# Substitutions in a minibinder against a fungal Eka-like protein

The target was an Eka-like protein from fungi.

Target sequence: MTGAKPANCLNALGGQLKKWSSNPVTGYYRNGFCQVGPDDIGNHSVAATLSDPFLDFTASRGNNLRSIGLKAGCKWCLCAARWREAFEFAKSQSLSSNDTINNNPIVPRVNLNATNIKALDVVKLEELRGFADDA

Starting binder sequence: GESEEEEEEEKEKILKMVEGNPELKAMLENLREEYRREGRMTPELRKKVREFKKKFSYNTDYGPPISMEVMKKVLGSR

Here is the predicted structure of the unmutated complex.
Amino acid sequence: MTGAKPANCLNALGGQLKKWSSNPVTGYYRNGFCQVGPDDIGNHSVAATLSDPFLDFTASRGNNLRSIGLKAGCKWCLCAARWREAFEFAKSQSLSSNDTINNNPIVPRVNLNATNIKALDVVKLEELRGFADDA
Amino acid sequence: GESEEEEEEEKEKILKMVEGNPELKAMLENLREEYRREGRMTPELRKKVREFKKKFSYNTDYGPPISMEVMKKVLGSR
């Protein structure tokens, strides 16, 4: 497959992309990795842990993940724009507090070692760090 | 998806994701009408299907690439 070979192998920290989940099996190519190839124009790069507030929020925006069997606690490779959408909504609710936005349950927690570097085409690394459970 | 059952399940997941998105729903309705009228996947319809797949991928977290076989099931269902 042609696509950006380094991008398919690199995480958001510039290291080797780690597998995110085999149960549920996730990733655009359903191989457990948040790999982004040329045909994944949605950029399903963000290694997230789903929450009920996020599931409710993203369903209200046309992305009903529960309808395909996902629930809170599931690890999922999210479309980066959907993660950004939740982040921007949380930011609009917070007038000035980084603590408020970083603790907003609507925004999924992420794993940077399992998040593809292509996520940085859509969101800033510092924004993801605020919700990271790892590095 | 190898089996007919897996393709049917994948189709249903796609339809559920589309139902929650008015723009995708409208695009799909137009594609279905054209598919019914043409009776086959014409080159022009294939281009429109490609645009639908791009917008679907961009607007949903349904990850798998939609195969042509699944896409035909989606276009042929009511």

All structures and binding effects described here came from computational prediction, and none was measured in a laboratory.

## 1. Y to D at position 62

With Y to D at position 62, in a binder loop, the design was predicted to bind worse than the start. Y62 had only grazed the target's H44 and I68, and the variant could not be placed reliably on the target. A carboxylate may have been unwelcome near the nonpolar I68.

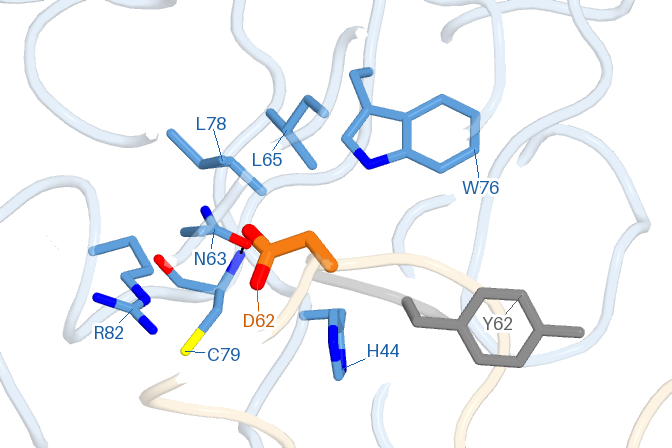
Y to D at binder position 62, with the old side chain gray, the new one orange, and target residues including H44, L65 and W76 blue. The close-ups each come from a single predicted structure, whose polar contacts are dashed; only those that persist from model to model count as bonds in the text.

## 2. K to I at position 13

Substituting K to I at position 13, in the binder's first helix, lowered predicted affinity. K13 had rested against the target's I68, presumably through its flexible hydrocarbon stem. A shorter, branched isoleucine may have fitted less well, but there was no dependable model of the complex to check.

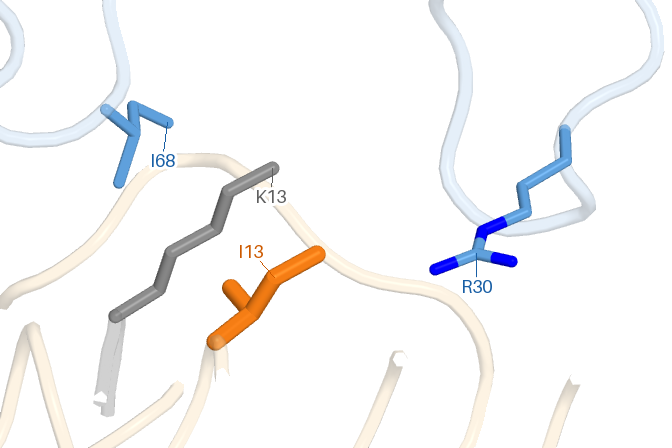
K to I at binder position 13, with target R30 and I68.

## 3. M to T at position 17

M to T at position 17, one turn along that helix, gave a poorer predicted binder. Methionine had lain against the target's N63 and I68. The variant's placement was uncertain, though the short, polar threonine plausibly lacked the reach to cover that surface.

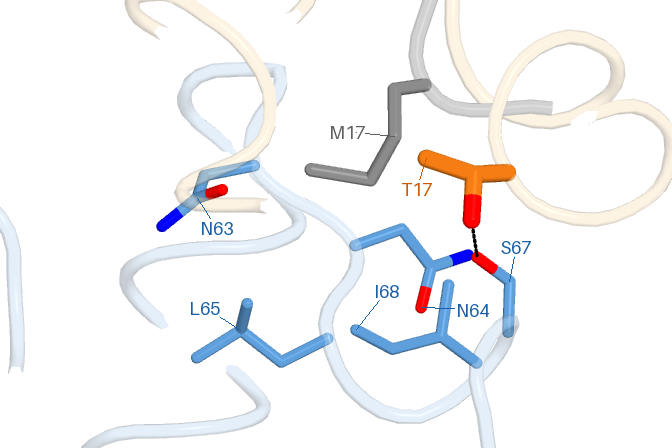
M to T at binder position 17, beside target N63, N64, L65, S67 and I68.

## 4. T to D at position 60

The loop substitution T to D at position 60 ranked worse. T60 had hydrogen-bonded to the target's H44 through its backbone, and no convincing bound arrangement emerged for the variant. Aspartate could in principle make the same bond, so that contact alone did not explain the result.

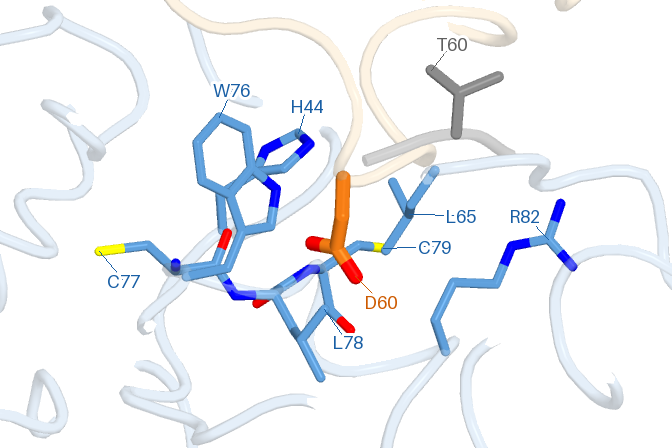
T to D at binder position 60, overlaid on the earlier design's pose, with target residues including H44, W76 and L78.

## 5. D to F at position 61

Predicted binding was weaker with D to F at position 61. This loop aspartate had nestled among the target's N63, L65, L78 and C79. It hydrogen-bonded to N63 and the backbone of C79, and also made backbone hydrogen bonds with target N63 and W76. The variant had no reliable placement, perhaps because a bulky ring could not replace the carboxylate's bonds.

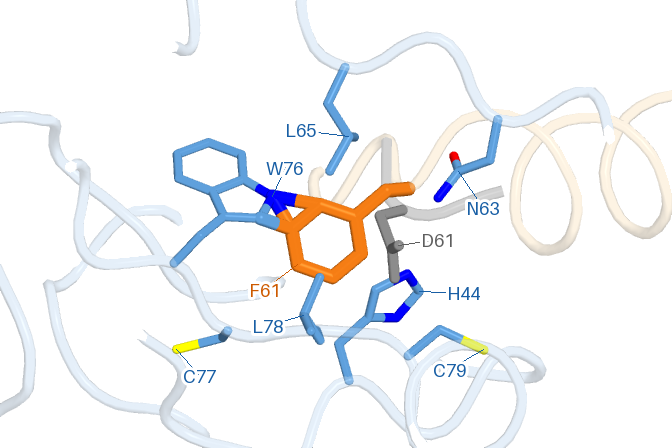
D to F at binder position 61, among target residues including N63, L65, L78 and C79.

## 6. D to M at position 61

D to M at position 61 was predicted to bind worse, leaving the start as the running best. The aspartate's network around target N63 and C79 again gave way to an uncertain complex. Since a flexible side chain also fell short, the site probably needed compact hydrogen-bond acceptors more than hydrophobic filling.

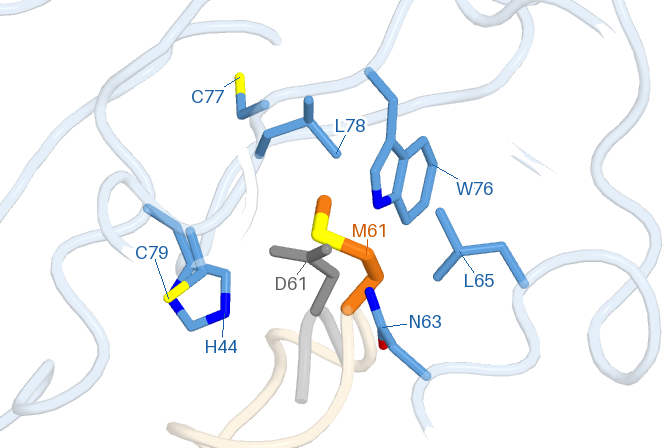
D to M at binder position 61, with target residues including N63, W76 and C79.

## 7. Y to E at position 58

Y to E at position 58, in the binder's third helix, produced a far better predicted binder, which became the running best. Tyrosine had only skimmed the target's I41, G42, C79 and A81, whereas glutamate settled against I41. Binder S57 also gained a hydrogen bond to the backbone of target I41, and binder P65 met target Y29. Removing an ill-fitting ring may have let this stretch sit more snugly.

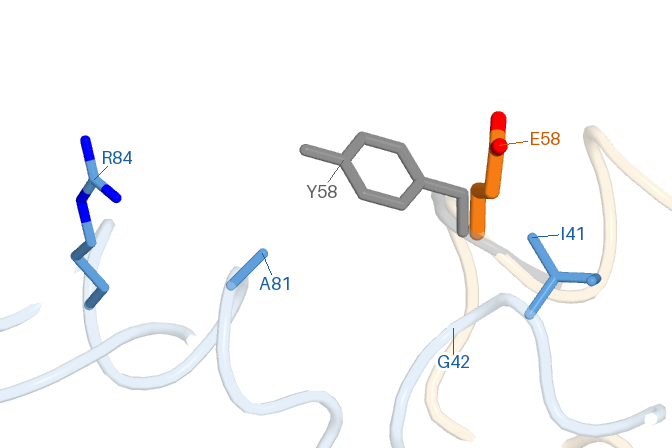
Y to E at binder position 58, with target I41, G42, A81 and R84.

## 8. E to T at position 58 and G to A at position 63

Together, E to T at position 58 and G to A at position 63 raised predicted affinity, and both were carried forward. Threonine kept the contact with target I41, while the loop alanine added a light touch on target H44 to those on Y28 and R30. Binder S57 traded its bond to I41 for a backbone hydrogen bond with H44. Alanine may have steadied the loop, but this trial alone could not separate the substitutions.

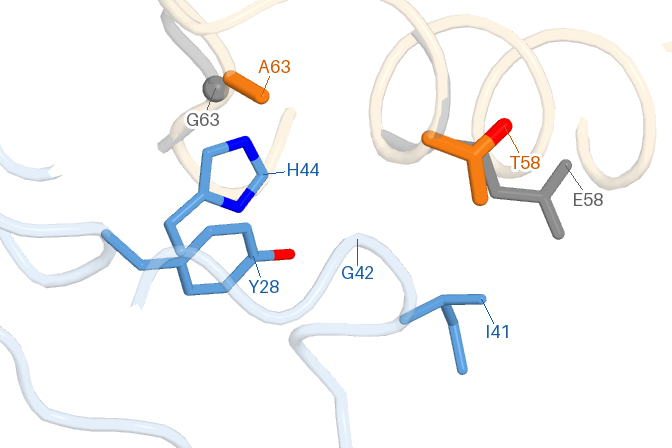
E to T at binder position 58 and G to A at position 63, with target Y28, I41, G42 and H44.

## 9. K to M at position 13 and P to E at position 65

Combining K to M at position 13 with P to E at position 65 made predicted binding far weaker than for the running best. M13 still met target I68 and E65 still met target Y28, but the glutamate sat near the target's negatively charged D39. Binder M17 also lost contact with target L65, while binder S57 gained one with I41. Charge repulsion was a plausible cause, though neither substitution was tested alone.

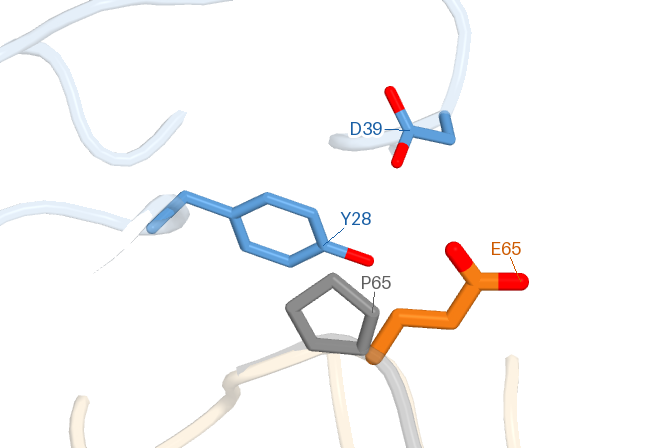
P to E at binder position 65, with target Y28 and D39.

## 10. N to A at position 59

N to A at position 59, in the third helix, left predicted affinity about the same and was not kept. The hydrogen bond to target R82 ran through the backbone and survived, suggesting that the asparagine side chain contributed little.

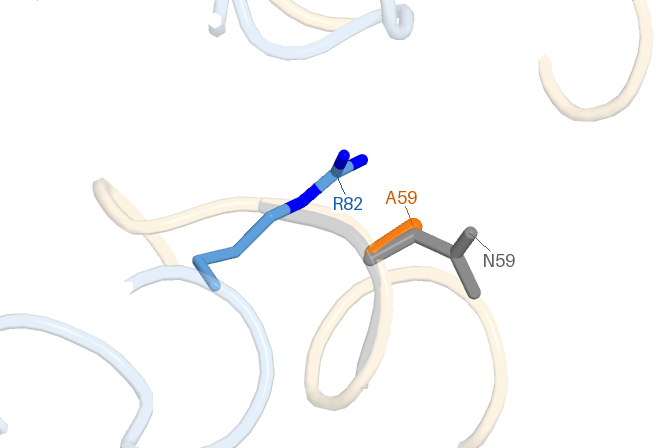
N to A at binder position 59, with target R82.

## 11. A to G at position 63

The reversion A to G at position 63 ranked worse than the running best. Glycine stayed loosely against target Y28 and R30 but no longer reached H44, and binder M17 lost its contact with target L65. With T58 unchanged, this isolated a benefit from alanine, whose methyl group may have helped more by restricting the loop than through its faint contacts.

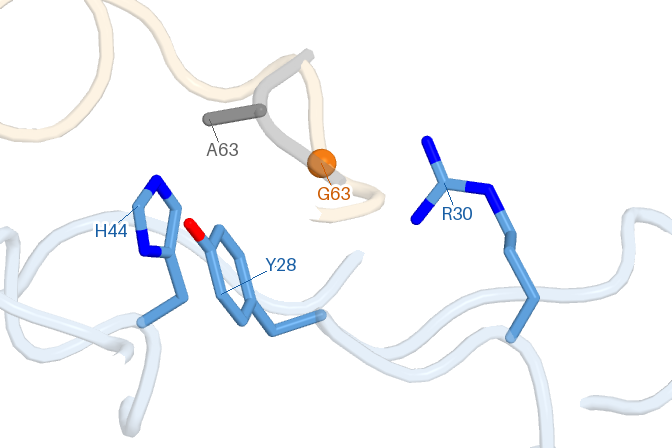
A to G at binder position 63, with target Y28, R30 and H44.

## 12. K to V at position 54

A design with K to V at position 54, in the third helix, ranked about level with the running best, so lysine stayed. Lysine had leaned on target I41, which the shorter valine scarcely reached. Close contact from this position therefore seemed dispensable.

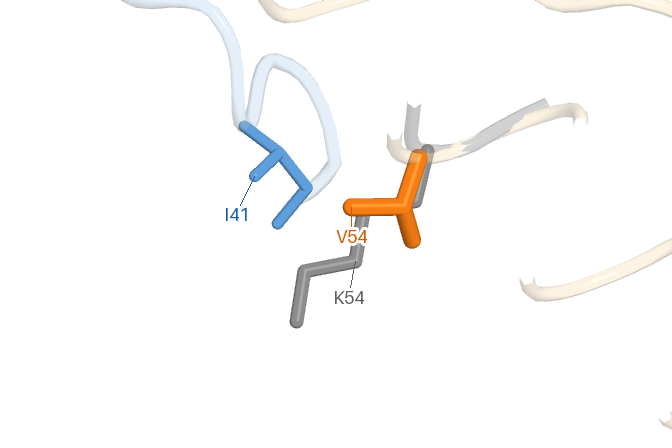
K to V at binder position 54, with target I41.

## 13. A to G at position 63 and P to E at position 65

Pairing A to G at position 63 with P to E at position 65 gave a far poorer predicted binder. E65 kept contact with target Y28 and added a backbone hydrogen bond to it, but again lay near target D39. Binder S57 lost its backbone bond with target H44, and binder Y62 lost the contacts it had by now formed with target R30 and I68. The drop exceeded that for glycine alone, implicating E65, perhaps through repulsion or the loss of proline's rigidity.

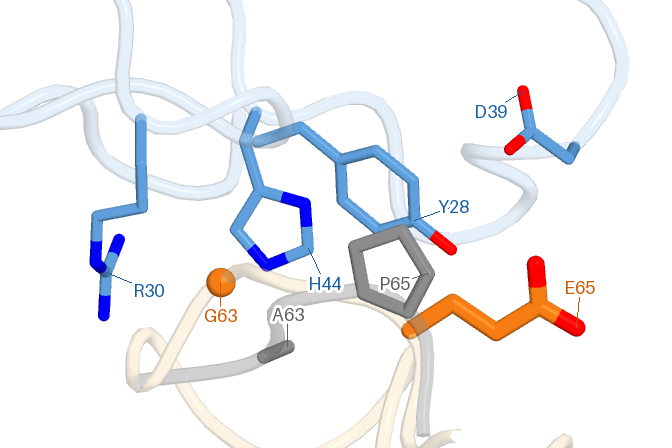
P to E at binder position 65 and A to G at position 63, with target Y28, R30, D39 and H44.

## 14. T to E at position 58 and P to G at position 64

Predicted binding was essentially unchanged by T to E at position 58 with P to G at position 64, and neither was adopted. Glutamate met target I41 as threonine had. In the loop, G64 kept a faint contact with target Y28 but lost that with R30, while binder A63 settled against Y28. Both positions appeared to tolerate these residues, unless opposing effects cancelled.

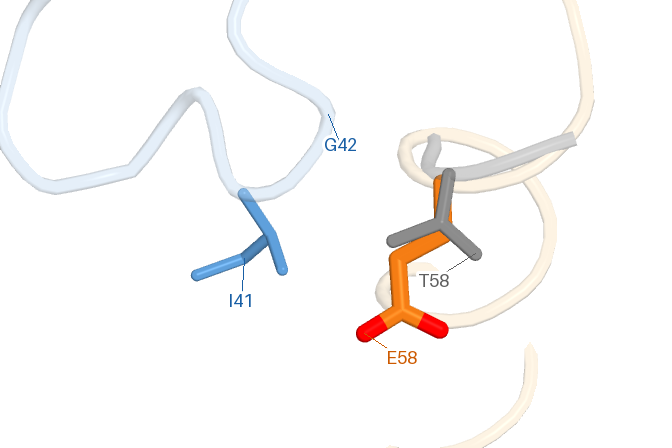
T to E at binder position 58, with target I41 and G42.

## 15. N to T at position 21

After N to T at position 21, in the loop following the first helix, predicted affinity was far lower. Asparagine had both rested against target G62 and hydrogen-bonded to its backbone. Threonine kept only the bond, and binder K54 lost contact with target I41. The branched side chain may have fitted poorly against G62, but these modest changes did not fully explain so large a drop.

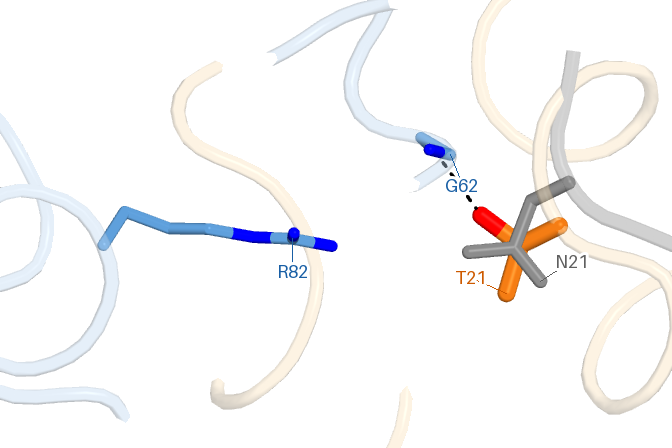
N to T at binder position 21, with target G62 and R82.

## 16. K to R at position 16

With K to R at position 16, in the first helix, the design was predicted to bind about as well as the running best, which was retained. Both side chains lay against target S67, so either long, positively charged residue seemed adequate.

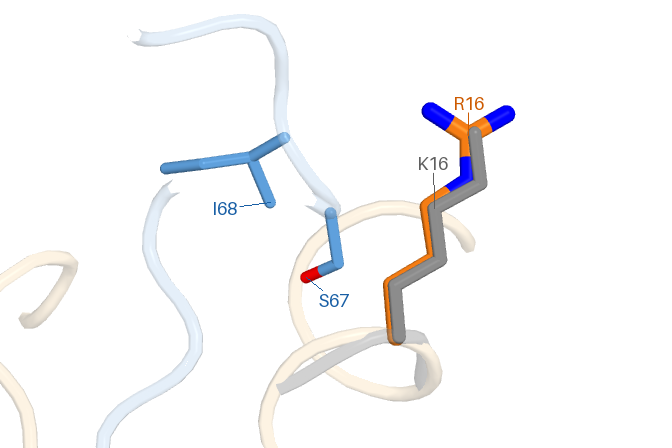
K to R at binder position 16, with target S67 and I68.

## 17. N to D at position 21 and Y to H at position 62

The variant carrying N to D at position 21 and Y to H at position 62 ranked far worse, and its position on the target was unresolved. Aspartate lacked the amide hydrogens that binder N21 probably donated to the backbone of target G62. Histidine offered less surface than binder Y62 had presented to target R30 and I68. Either substitution, or both, could have been responsible.

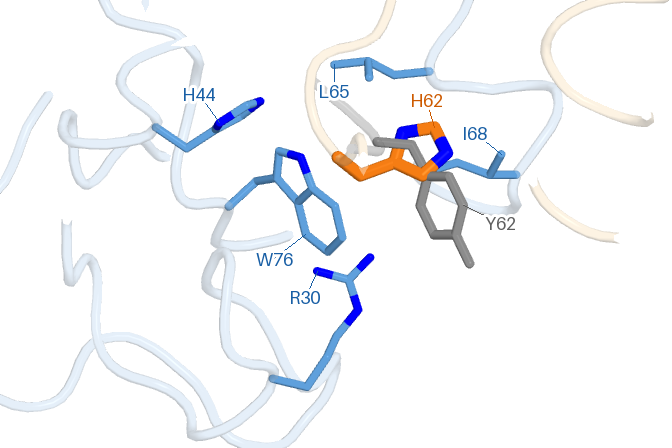
Y to H at binder position 62, with target R30, H44, L65, I68 and W76.

## 18. K to M at position 13 and A to G at position 63

K to M at position 13 plus A to G at position 63 weakened predicted binding. Methionine preserved the contact with target I68, while glycine again lost the light touch on target H44. The result resembled that for glycine alone, suggesting that M13 mattered little and that E65 was the main liability in trial 9.

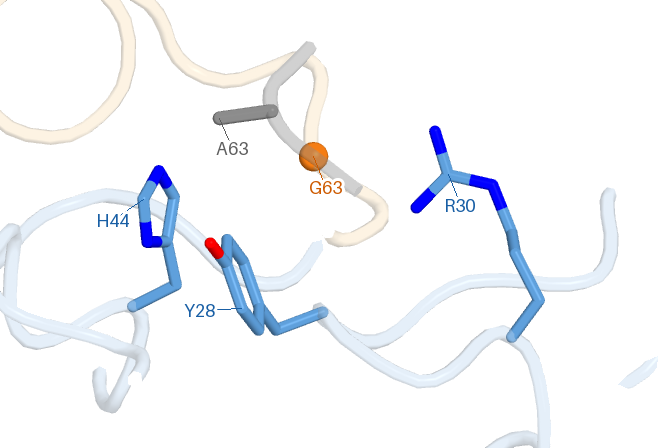
A to G at binder position 63, beside target Y28, R30 and H44.

## 19. S to L at position 57 and D to H at position 61

With S to L at position 57 and D to H at position 61, the design was predicted to bind far worse, and no trustworthy complex emerged. Binder S57, in the third helix, had hydrogen-bonded to the backbone of target G62, which a leucine side chain could not do. Histidine probably also disturbed the aspartate's network around target N63 and C79, but the two effects could not be separated.

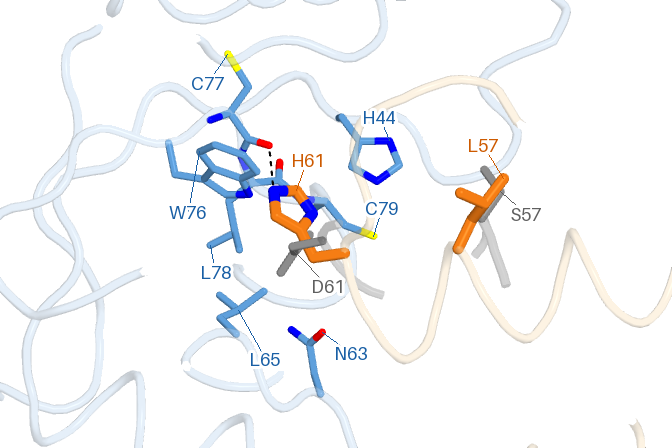
D to H at binder position 61 and S to L at position 57, with target residues including H44, N63, W76 and C79.

## The final design

The overall best came from trial 8 and differed from the start by Y to T at position 58 and G to A at position 63. It was a far better predicted binder than the start, with a confidently modelled interface.

Final binder sequence: GESEEEEEEEKEKILKMVEGNPELKAMLENLREEYRREGRMTPELRKKVREFKKKFSTNTDYAPPISMEVMKKVLGSR

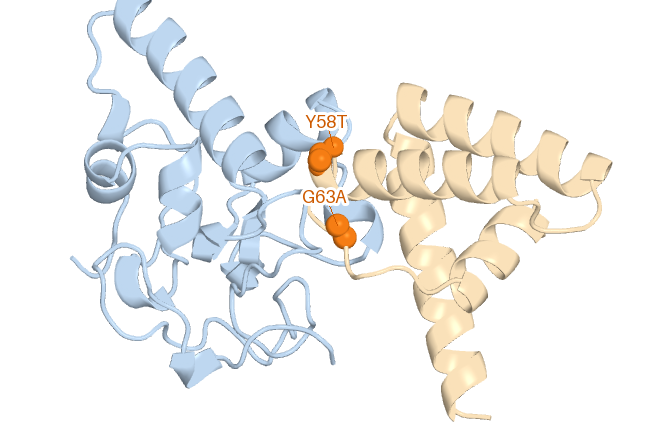
The final complex, with the target pale blue, the binder pale orange, and side chains that differ from the start as orange spheres.

## What this target wants from a binder

The predictions favored a compact polar anchor at binder position 61, where aspartate hydrogen-bonded to target N63 and C79 and outranked both phenylalanine and methionine. Beside it, they preferred the binder's T60 and Y62 to aspartate. Binder S57 added hydrogen bonds with target G42 and H44, although it was never changed alone.

Around the target's G62 to I68, the predictions favored the binder's long, nonpolar M17 and the amide of N21 over threonine. At binder position 13, a long, unbranched side chain appeared to suit target I68 better than isoleucine did.

The predicted gains came from replacing tyrosine at binder position 58 with a smaller residue, glutamate or threonine, against target I41, and from alanine in place of glycine at position 63. The binder tolerated R16, V54 and A59 without benefit.

The main things the predictions argued against were tyrosine at binder position 58, bulky replacements for D61, glycine at 63, and changes to N21. They also favored keeping the binder's P65 against target Y28 over placing an acidic side chain there, close to the target's D39.